# Substitutions in a minibinder against a DUF971 domain-containing protein

The target is a DUF971 domain-containing protein from Myxococcia.

Target sequence: MPMPDEIVGLLRSKITFKWPDGHESIYPARLLRLSCRCAACIEEMSGAPLLDPKSVPDTIRAKRIDLMGQYAIQIGWTDNHDTGIYNFRDLRRNCPCDPCTAIRDGGGIPS

Starting binder sequence: SLPPDASLEELMIATNDAIEAGDMRETRRAFRRALMRAKREERVSKQDLRNMKDLMKEVKRVIKREGDKELERDYIEFERVYEEHKRKN

The two are predicted to dock like this:
């Protein structure tokens, strides 16, 4: 999965990933925060959620976005959570736009 | 609106929210509050500097789109304050 050409969204309600093929993934900040799969948010063995959705307000924002090699970002959030790593493959595959959702609902993998 | 003691981070968020809403009156107000708070800080973190720089990009885009002279005046001063803080780091 190639790196995005651009990542925009510091202190904004949405984080946008501009992919090299011209596709844009627009993630509401809260949606992305709730998708965190670090050990504080997801029980590693079972996959059961540890993060309480009620603990993440609609006003959550990314205050720091750091590249991790060429495969992921680490996000620091305004709730001081900063252990989440978001790989580009999953960000593209889980793109919340209507066309990508339709592909997943049909059993496909967005690309 | 945010309380008088809102942090620089909170004021930058409020500015971005106002821009997203297309509310120029609130954009001018929130950005000026962010400017005044940044002027009061003796030092800001490297993270605050990155967020200030990102906000400057967004506000500059709004100035070009709207031709807003009040916002432009505050932007020029915000850039000066940003450079002062950057120099201290």
């Amino acid at each position: 999965m190639p790196m995005p050409d651009e990542i925009v969204g510091l202190l904004r309600s949405k984080i946008t990933f501009k992919w090299p093929d011209g596709h844009e993934s627009i993630y509401p900040a809260r949606l992305l925060r709730l998708s965190c799969r670090c050990a504080a948010c997801i029980e590693e063995m079972s996959g059961a959620p540890l993060l309480d959705p009620k603990s993440v307000p609609d006003t959550i924002r990314a205050k720091r976005i750091d590249l991790m090699g060429q495969y992921a970002i680490q996000i620091g959030w305004t709730d001081n959570h900063d252990t989440g790593i978001y790989n580009f493959r999953d960000l593209r595959r889980n793109c919340p736009c209507d066309p990508c959702t339709a592909i997943r609902d049909g059993g496909g993998i967005p690309s | 609106s945010l309380p008088p003691d809102a942090s620089l981070e909170e004021l930058m968020i409020a500015t971005n929210d106002a821009i997203e809403a297309g509310d120029m009156r609130e954009t001018r107000r929130a950005f000026r509050r962010a400017l005044m708070r940044a002027k009061r800080e003796e030092r800001v973190s490297k993270q605050d500097l990155r967020n200030m720089k990102d906000l400057m990009k967004e506000v500059k885009r709004v100035i070009k789109r709207e031709g807003d002279k009040e916002l432009e005046r505050d932007y020029i001063e915000f850039e000066r304050v940003y450079e002062e803080h950057k120099r201290k780091n």

All structures and binding effects described here are computed rather than measured, and the predictions may be mistaken.

## Trial 1: N16F and Q47R

With N16F in helix 1 and Q47R in helix 3, the binder is predicted to bind worse than the starting design, which serves as the template. In the template, binder Asn16 hydrogen-bonds to the backbone of target Leu11 and rests against target Arg12. Binder Gln47 hydrogen-bonds to the backbone of target Lys63 and lies against that residue and target Arg64.

The variant has no reliable modelled placement on the target. Phenylalanine cannot make the side-chain hydrogen bond, and arginine brings a positive charge to an already positive patch, so either substitution could be responsible.

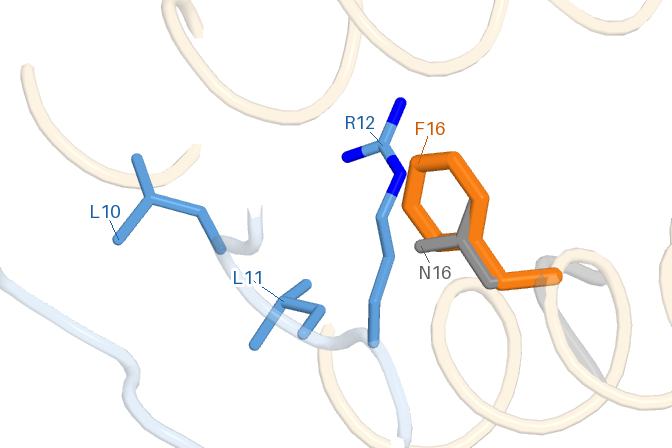
N16F beside target Leu10, Leu11 and Arg12, with the old side chain in gray, the new one in orange and target residues in blue. Here and below, any dashes link polar atoms that lie close in one sampled model; the text follows the consensus of the predictions, so the two can differ.

## Trial 2: M12W

The helix 1 substitution M12W is predicted to bind far worse. Binder Met12 lies against target Leu11, whereas the tryptophan variant cannot be placed with confidence. Both side chains are hydrophobic, but methionine is slender and flexible, and a rigid indole probably does not fit the same space.

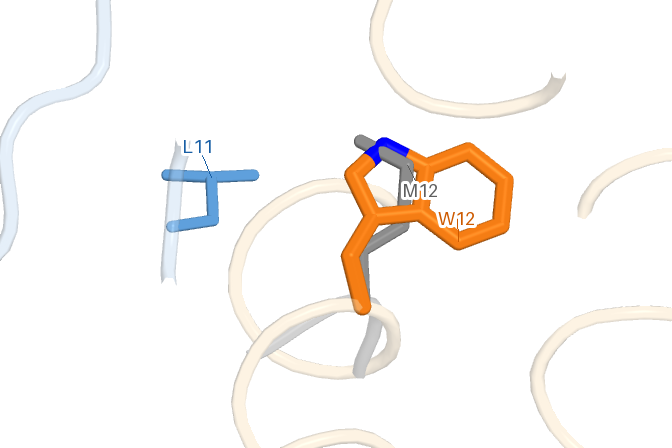
M12W beside target Leu11.

## Trial 3: M12S

Serine at the same position, M12S, is predicted to bind worse. Binder Ser12 only grazes target Leu11. In helix 3, binder Gln47 no longer rests on target Lys63, and binder Asn51 loses its hydrogen bond to that residue's backbone. A short polar side chain presumably leaves the leucine poorly covered, which may loosen the neighboring helix too.

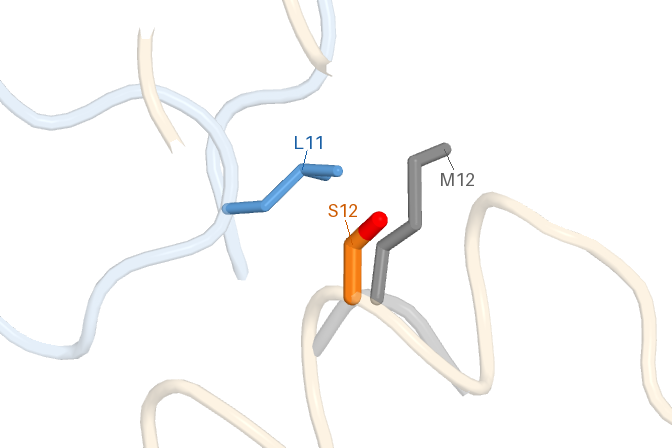
M12S beside target Leu11.

## Trial 4: I13E and R50Q

Combining I13E in helix 1 with R50Q in helix 3 gives a design predicted to bind far worse. Binder Ile13 sits against target Leu11 and Arg61, while binder Arg50 forms a salt bridge with target Asp66. No dependable binding arrangement emerges for the variant. A carboxylate is a poor partner for leucine, and neutral glutamine cannot form a salt bridge, but this trial does not separate those costs.

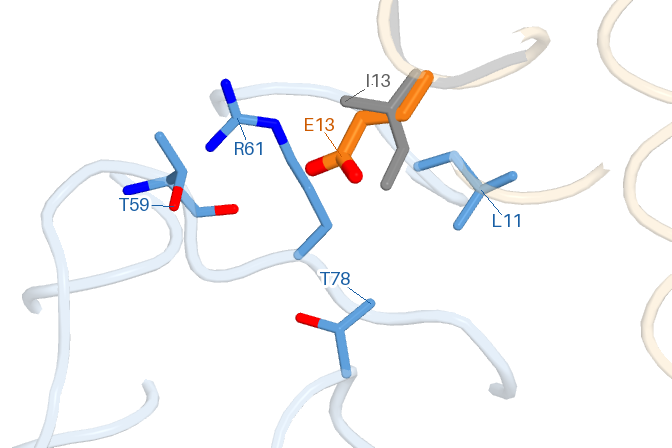
I13E near target Leu11, Thr59, Arg61 and Thr78, with the variant superimposed on the template's pose.

## Trial 5: R25K

R25K, in helix 2, leaves predicted binding about the same. Neither arginine nor lysine at this binder position keeps in contact with the target, and the positive charge is conserved. Elsewhere, the binder's own Arg61 comes near the like-charged target Arg12, without an evident penalty. The template keeps Arg25.

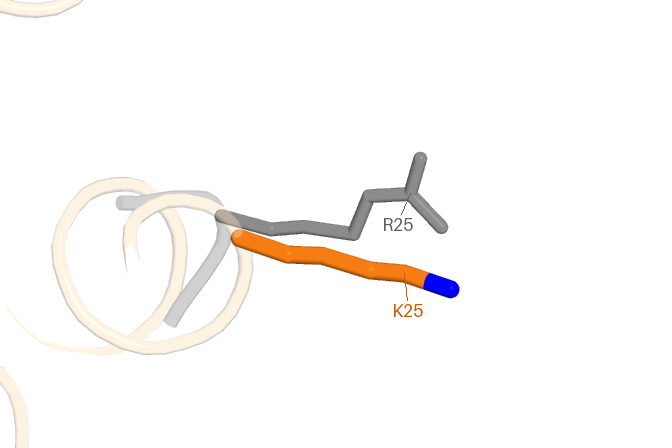
R25K, with no target residue near enough to be drawn.

## Trial 6: R50K

With R50K, the binder is predicted to bind about as well as the template. Lysine keeps the charge, yet binder Lys50 makes no lasting target contact, so the salt bridge with target Asp66 disappears. So does the hydrogen bond from binder Asn51 to the backbone of target Lys63. Both interactions appear dispensable here, which shifts suspicion in trial 4 toward I13E without proving it. The template is unchanged.

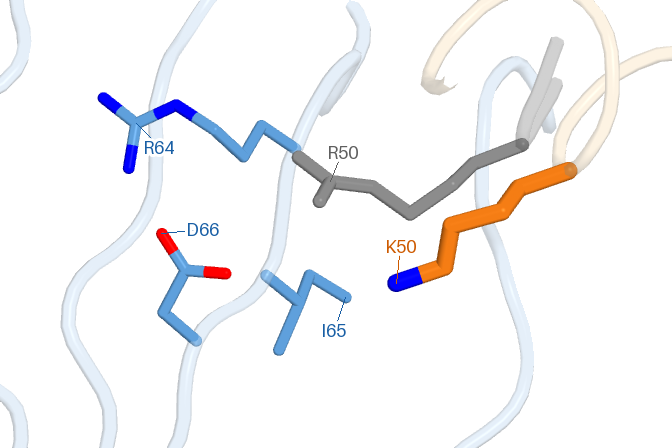
R50K near target Arg64, Ile65 and Asp66.

## Trial 7: E20K and Q47F

The pair E20K and Q47F is predicted to bind far worse. Binder Glu20, in helix 1, hydrogen-bonds to both the side chain and the backbone of target Ser13, and binder Gln47 bonds to the backbone of target Lys63. The variant's position on the target is uncertain. Lysine replaces a hydrogen-bond acceptor with a positively charged donor, while phenylalanine removes the amide at position 47. Either change might contribute.

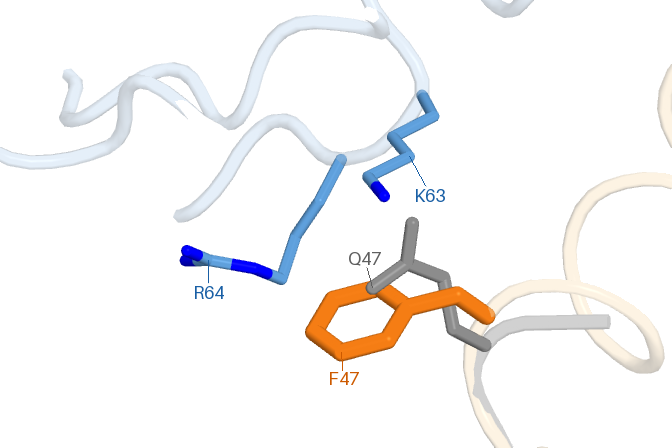
Q47F near target Lys63 and Arg64, with the variant superimposed on the template's pose.

## Trial 8: D17G

On its own, D17G is predicted to bind far worse. Binder Asp17, in helix 1, forms a salt bridge with target Arg61, and with glycine there the complex no longer has a well-defined arrangement. The lost charge pair is a likely cause. Glycine also tends to destabilize helices, so part of the cost may come from weakening helix 1 itself.

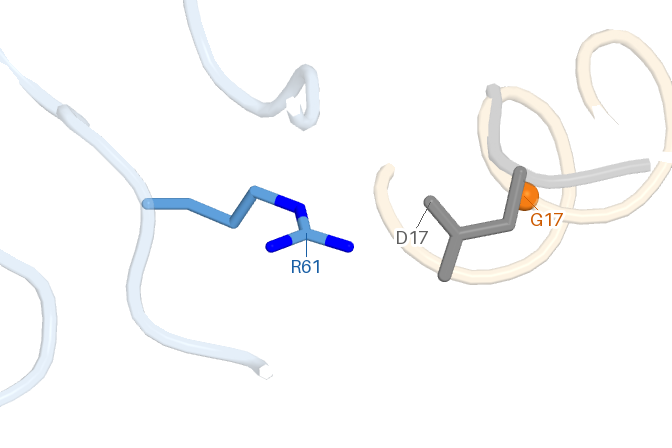
D17G beside target Arg61.

## Trial 9: N16D and Q47H

A binder carrying N16D and Q47H is predicted to bind far worse. The template's amides at these positions hydrogen-bond to the backbones of target Leu11 and Lys63, and the variant finds no trustworthy placement. Aspartate resembles asparagine in shape, but it cannot donate a hydrogen bond and is costly to shield from water. Histidine is more rigid than glutamine and places its polar atoms differently. Their separate effects are unknown.

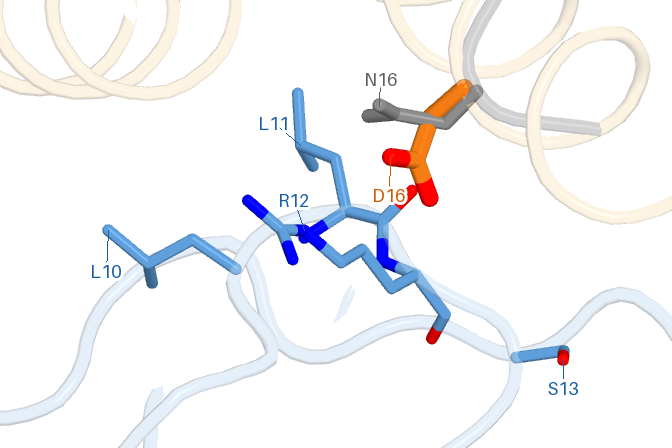
N16D near target Leu10, Leu11, Arg12 and Ser13, with the variant superimposed on the template's pose.

## Trial 10: D54Y

After the helix 3 substitution D54Y, the design is predicted to bind worse. Binder Asp54 forms a salt bridge with target Arg12, whereas Tyr54 leans on target Leu10. Binder Arg61 also approaches target Arg12. The new hydrophobic contact apparently does not make up for removing a negative charge near these arginines.

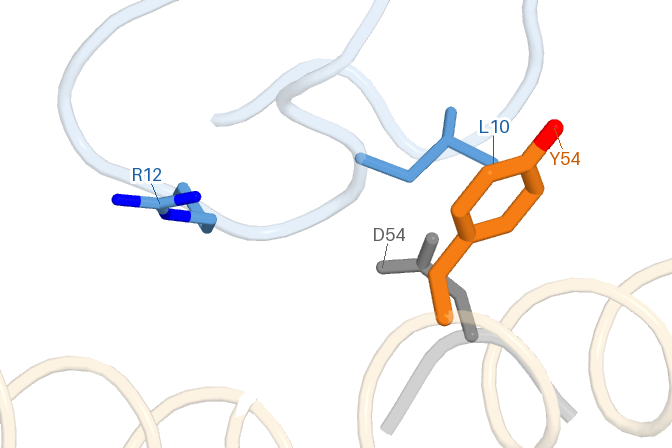
D54Y near target Leu10 and Arg12.

## Trial 11: N16Y

With N16Y, the design is predicted to bind better. Binder Tyr16 gives up the asparagine's hydrogen bond to the backbone of target Leu11 and lies against both Leu11 and target Arg12. A broad aromatic ring plausibly suits this loop because it can cover a leucine and the long side chain of an arginine together.

The gain comes even though binder Arg50 and Asp54 lose their salt bridges with target Asp66 and Arg12, respectively, so neither pairing seems essential. N16Y is carried forward in the new template.

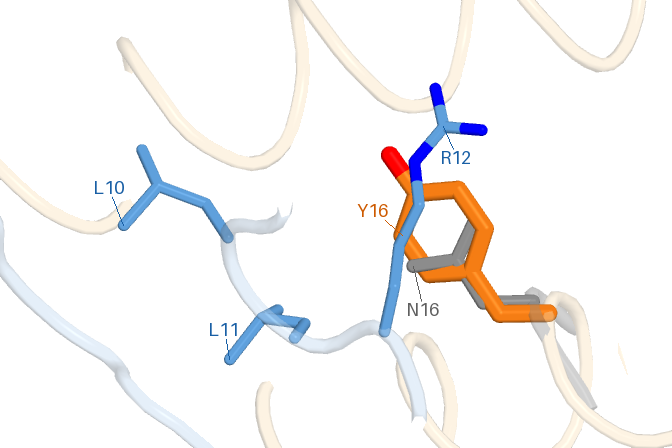
N16Y beside target Leu10, Leu11 and Arg12.

## Trial 12: R50Y and E58Q

Made together in helix 3, R50Y and E58Q are predicted to bind far worse than the Tyr16 template. Binder Arg50 now rests on target Leu10, and Tyr50 does the same. Binder Gln58 still touches target Arg12 but cannot make the salt bridge that Glu58 does. Binder Asp54 regains its own bridge to that arginine, without rescuing the design. Neutralizing Glu58 is the more obvious suspect, although neither substitution is tested alone.

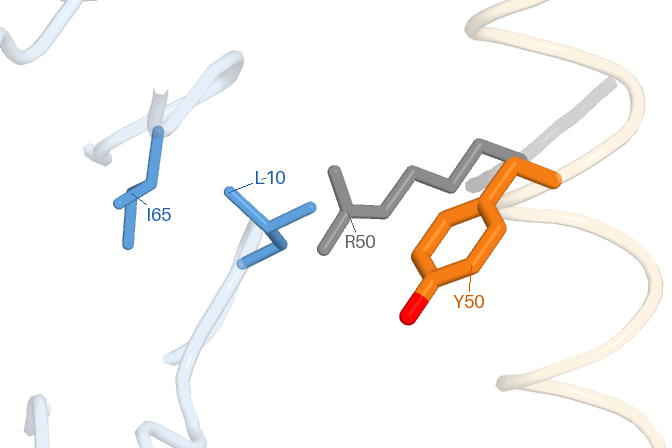
R50Y near target Leu10 and Ile65.

## Trial 13: M12L and Y16F

Introducing M12L and Y16F yields a binder predicted to bind far worse. Binder Leu12 still meets target Leu11, and binder Phe16 still covers target Leu11 and Arg12. Binder Asp54 regains its salt bridge with target Arg12, while binder Arg50 leaves target Leu10.

These contacts do not explain so large a decline. Leucine's branched shape or the missing tyrosine hydroxyl might matter, and even conservative substitutions can be costly when made side by side.

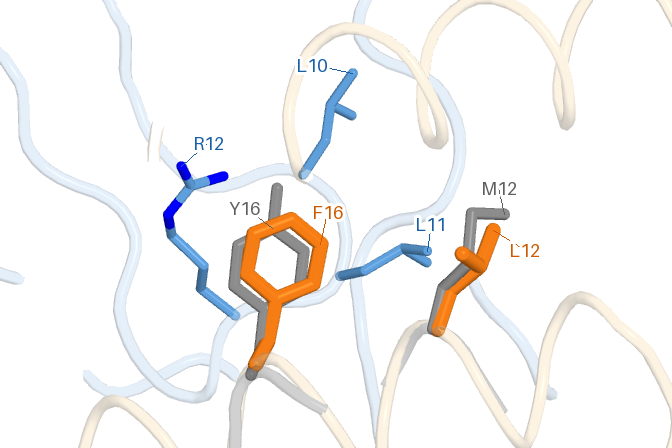
Y16F and M12L near target Leu10, Leu11 and Arg12.

## Trial 14: Q47F and R65K

The combination of Q47F and R65K, both in helix 3, is predicted to bind better. Binder Phe47 gives up the glutamine's contacts with target Lys63, including the backbone hydrogen bond, and rests on target Arg64. An aromatic face can pair well with arginine, which makes this a plausible source of the gain. Binder position 65 has no persistent target contact with either side chain, but an indirect effect of R65K cannot be excluded.

Both substitutions join the template. Because Phe47 is accommodated here, E20K looks the likelier problem in trial 7, although that template lacked Tyr16.

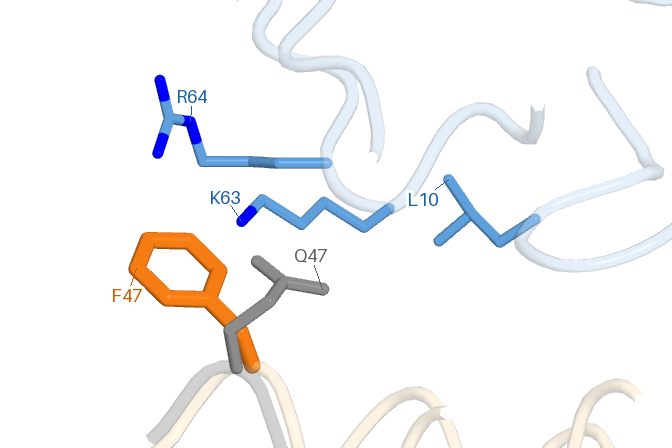
Q47F near target Leu10, Lys63 and Arg64.

## Trial 15: Y16T

The Y16T variant is predicted to bind far worse. Binder Tyr16 spans target Leu11 and Arg12, while the threonine variant has no convincing placement on the target. Threonine keeps a hydroxyl but is probably too short to cover the same surface, and its branching close to the backbone is less favorable in a helix.

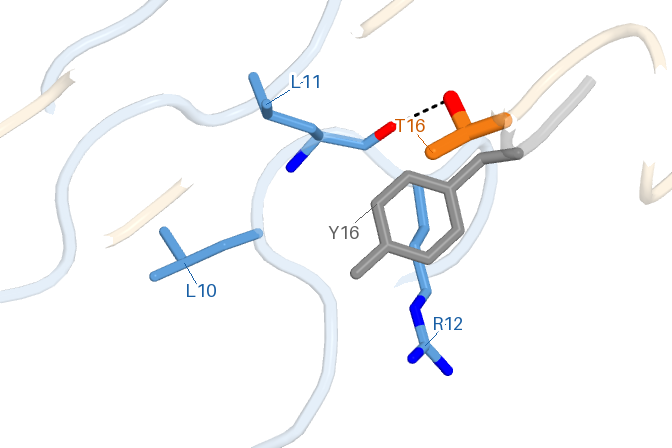
Y16T near target Leu10, Leu11 and Arg12.

## Trial 16: S45E

Changing a binder loop with S45E gives a design predicted to bind better. Neither Ser45 nor Glu45 holds a contact with the target, although binder Asn51 gains one with target Leu10. No direct interaction explains the improvement. The added negative charge may complement the positive target surface from a distance, or the substitution may adjust how helix 3 sits. S45E is carried forward.

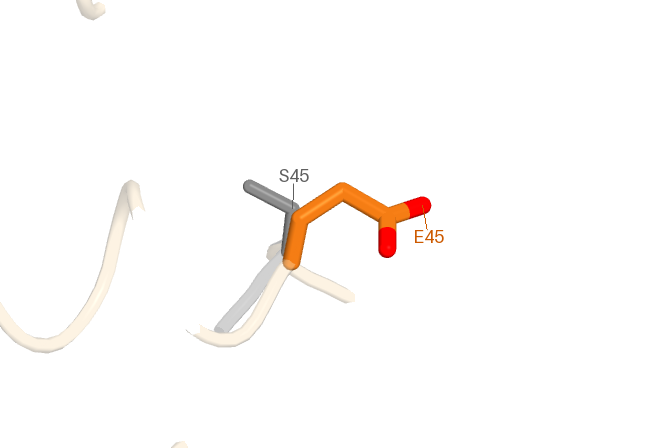
S45E, with no target residue near enough to be drawn.

## The final design

The best design overall carries N16Y, S45E, Q47F and R65K. It is predicted to bind far better than the starting design, and its interface is modelled with confidence.

Final binder sequence: SLPPDASLEELMIATYDAIEAGDMRETRRAFRRALMRAKREERVEKFDLRNMKDLMKEVKRVIKKEGDKELERDYIEFERVYEEHKRKN

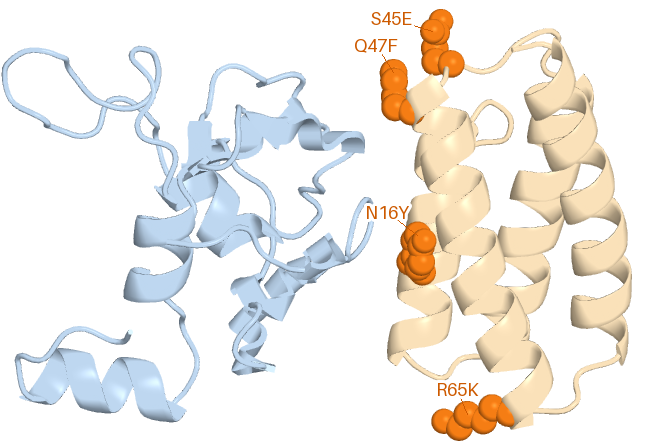
The final complex, with the target in pale blue, the binder in pale orange and side chains that differ from the start as orange spheres.

## What this target wants from a binder

The predictions favor close packing around target Leu11, supplied by binder Met12, Ile13 and Tyr16 in helix 1. Position 12 favors a long, flexible hydrophobic side chain over a very bulky or small polar one. Position 16 does best with tyrosine, which also covers target Arg12. The evidence for keeping position 13 hydrophobic comes only from a paired substitution.

Around this center, the predictions favor acidic side chains: binder Asp17 for target Arg61, Glu20 for target Ser13 and Glu58 for target Arg12. Only Asp17 among these is tested alone. Binder Phe47 offers an aromatic face to target Arg64, Glu9 rests against target Lys63, and Asn51 touches target Leu10 and Leu11 while hydrogen-bonding to the backbone of Lys63. Glutamate is also favored at binder position 45, away from direct contact, whereas the salt bridge to target Asp66 appears optional.

On the predicted evidence, avoid tryptophan or serine at binder position 12, threonine at 16, glycine at 17 and tyrosine at 54. Be wary of removing or reversing the negative charges facing the target, and of assuming that similar hydrophobic side chains are interchangeable around target Leu11.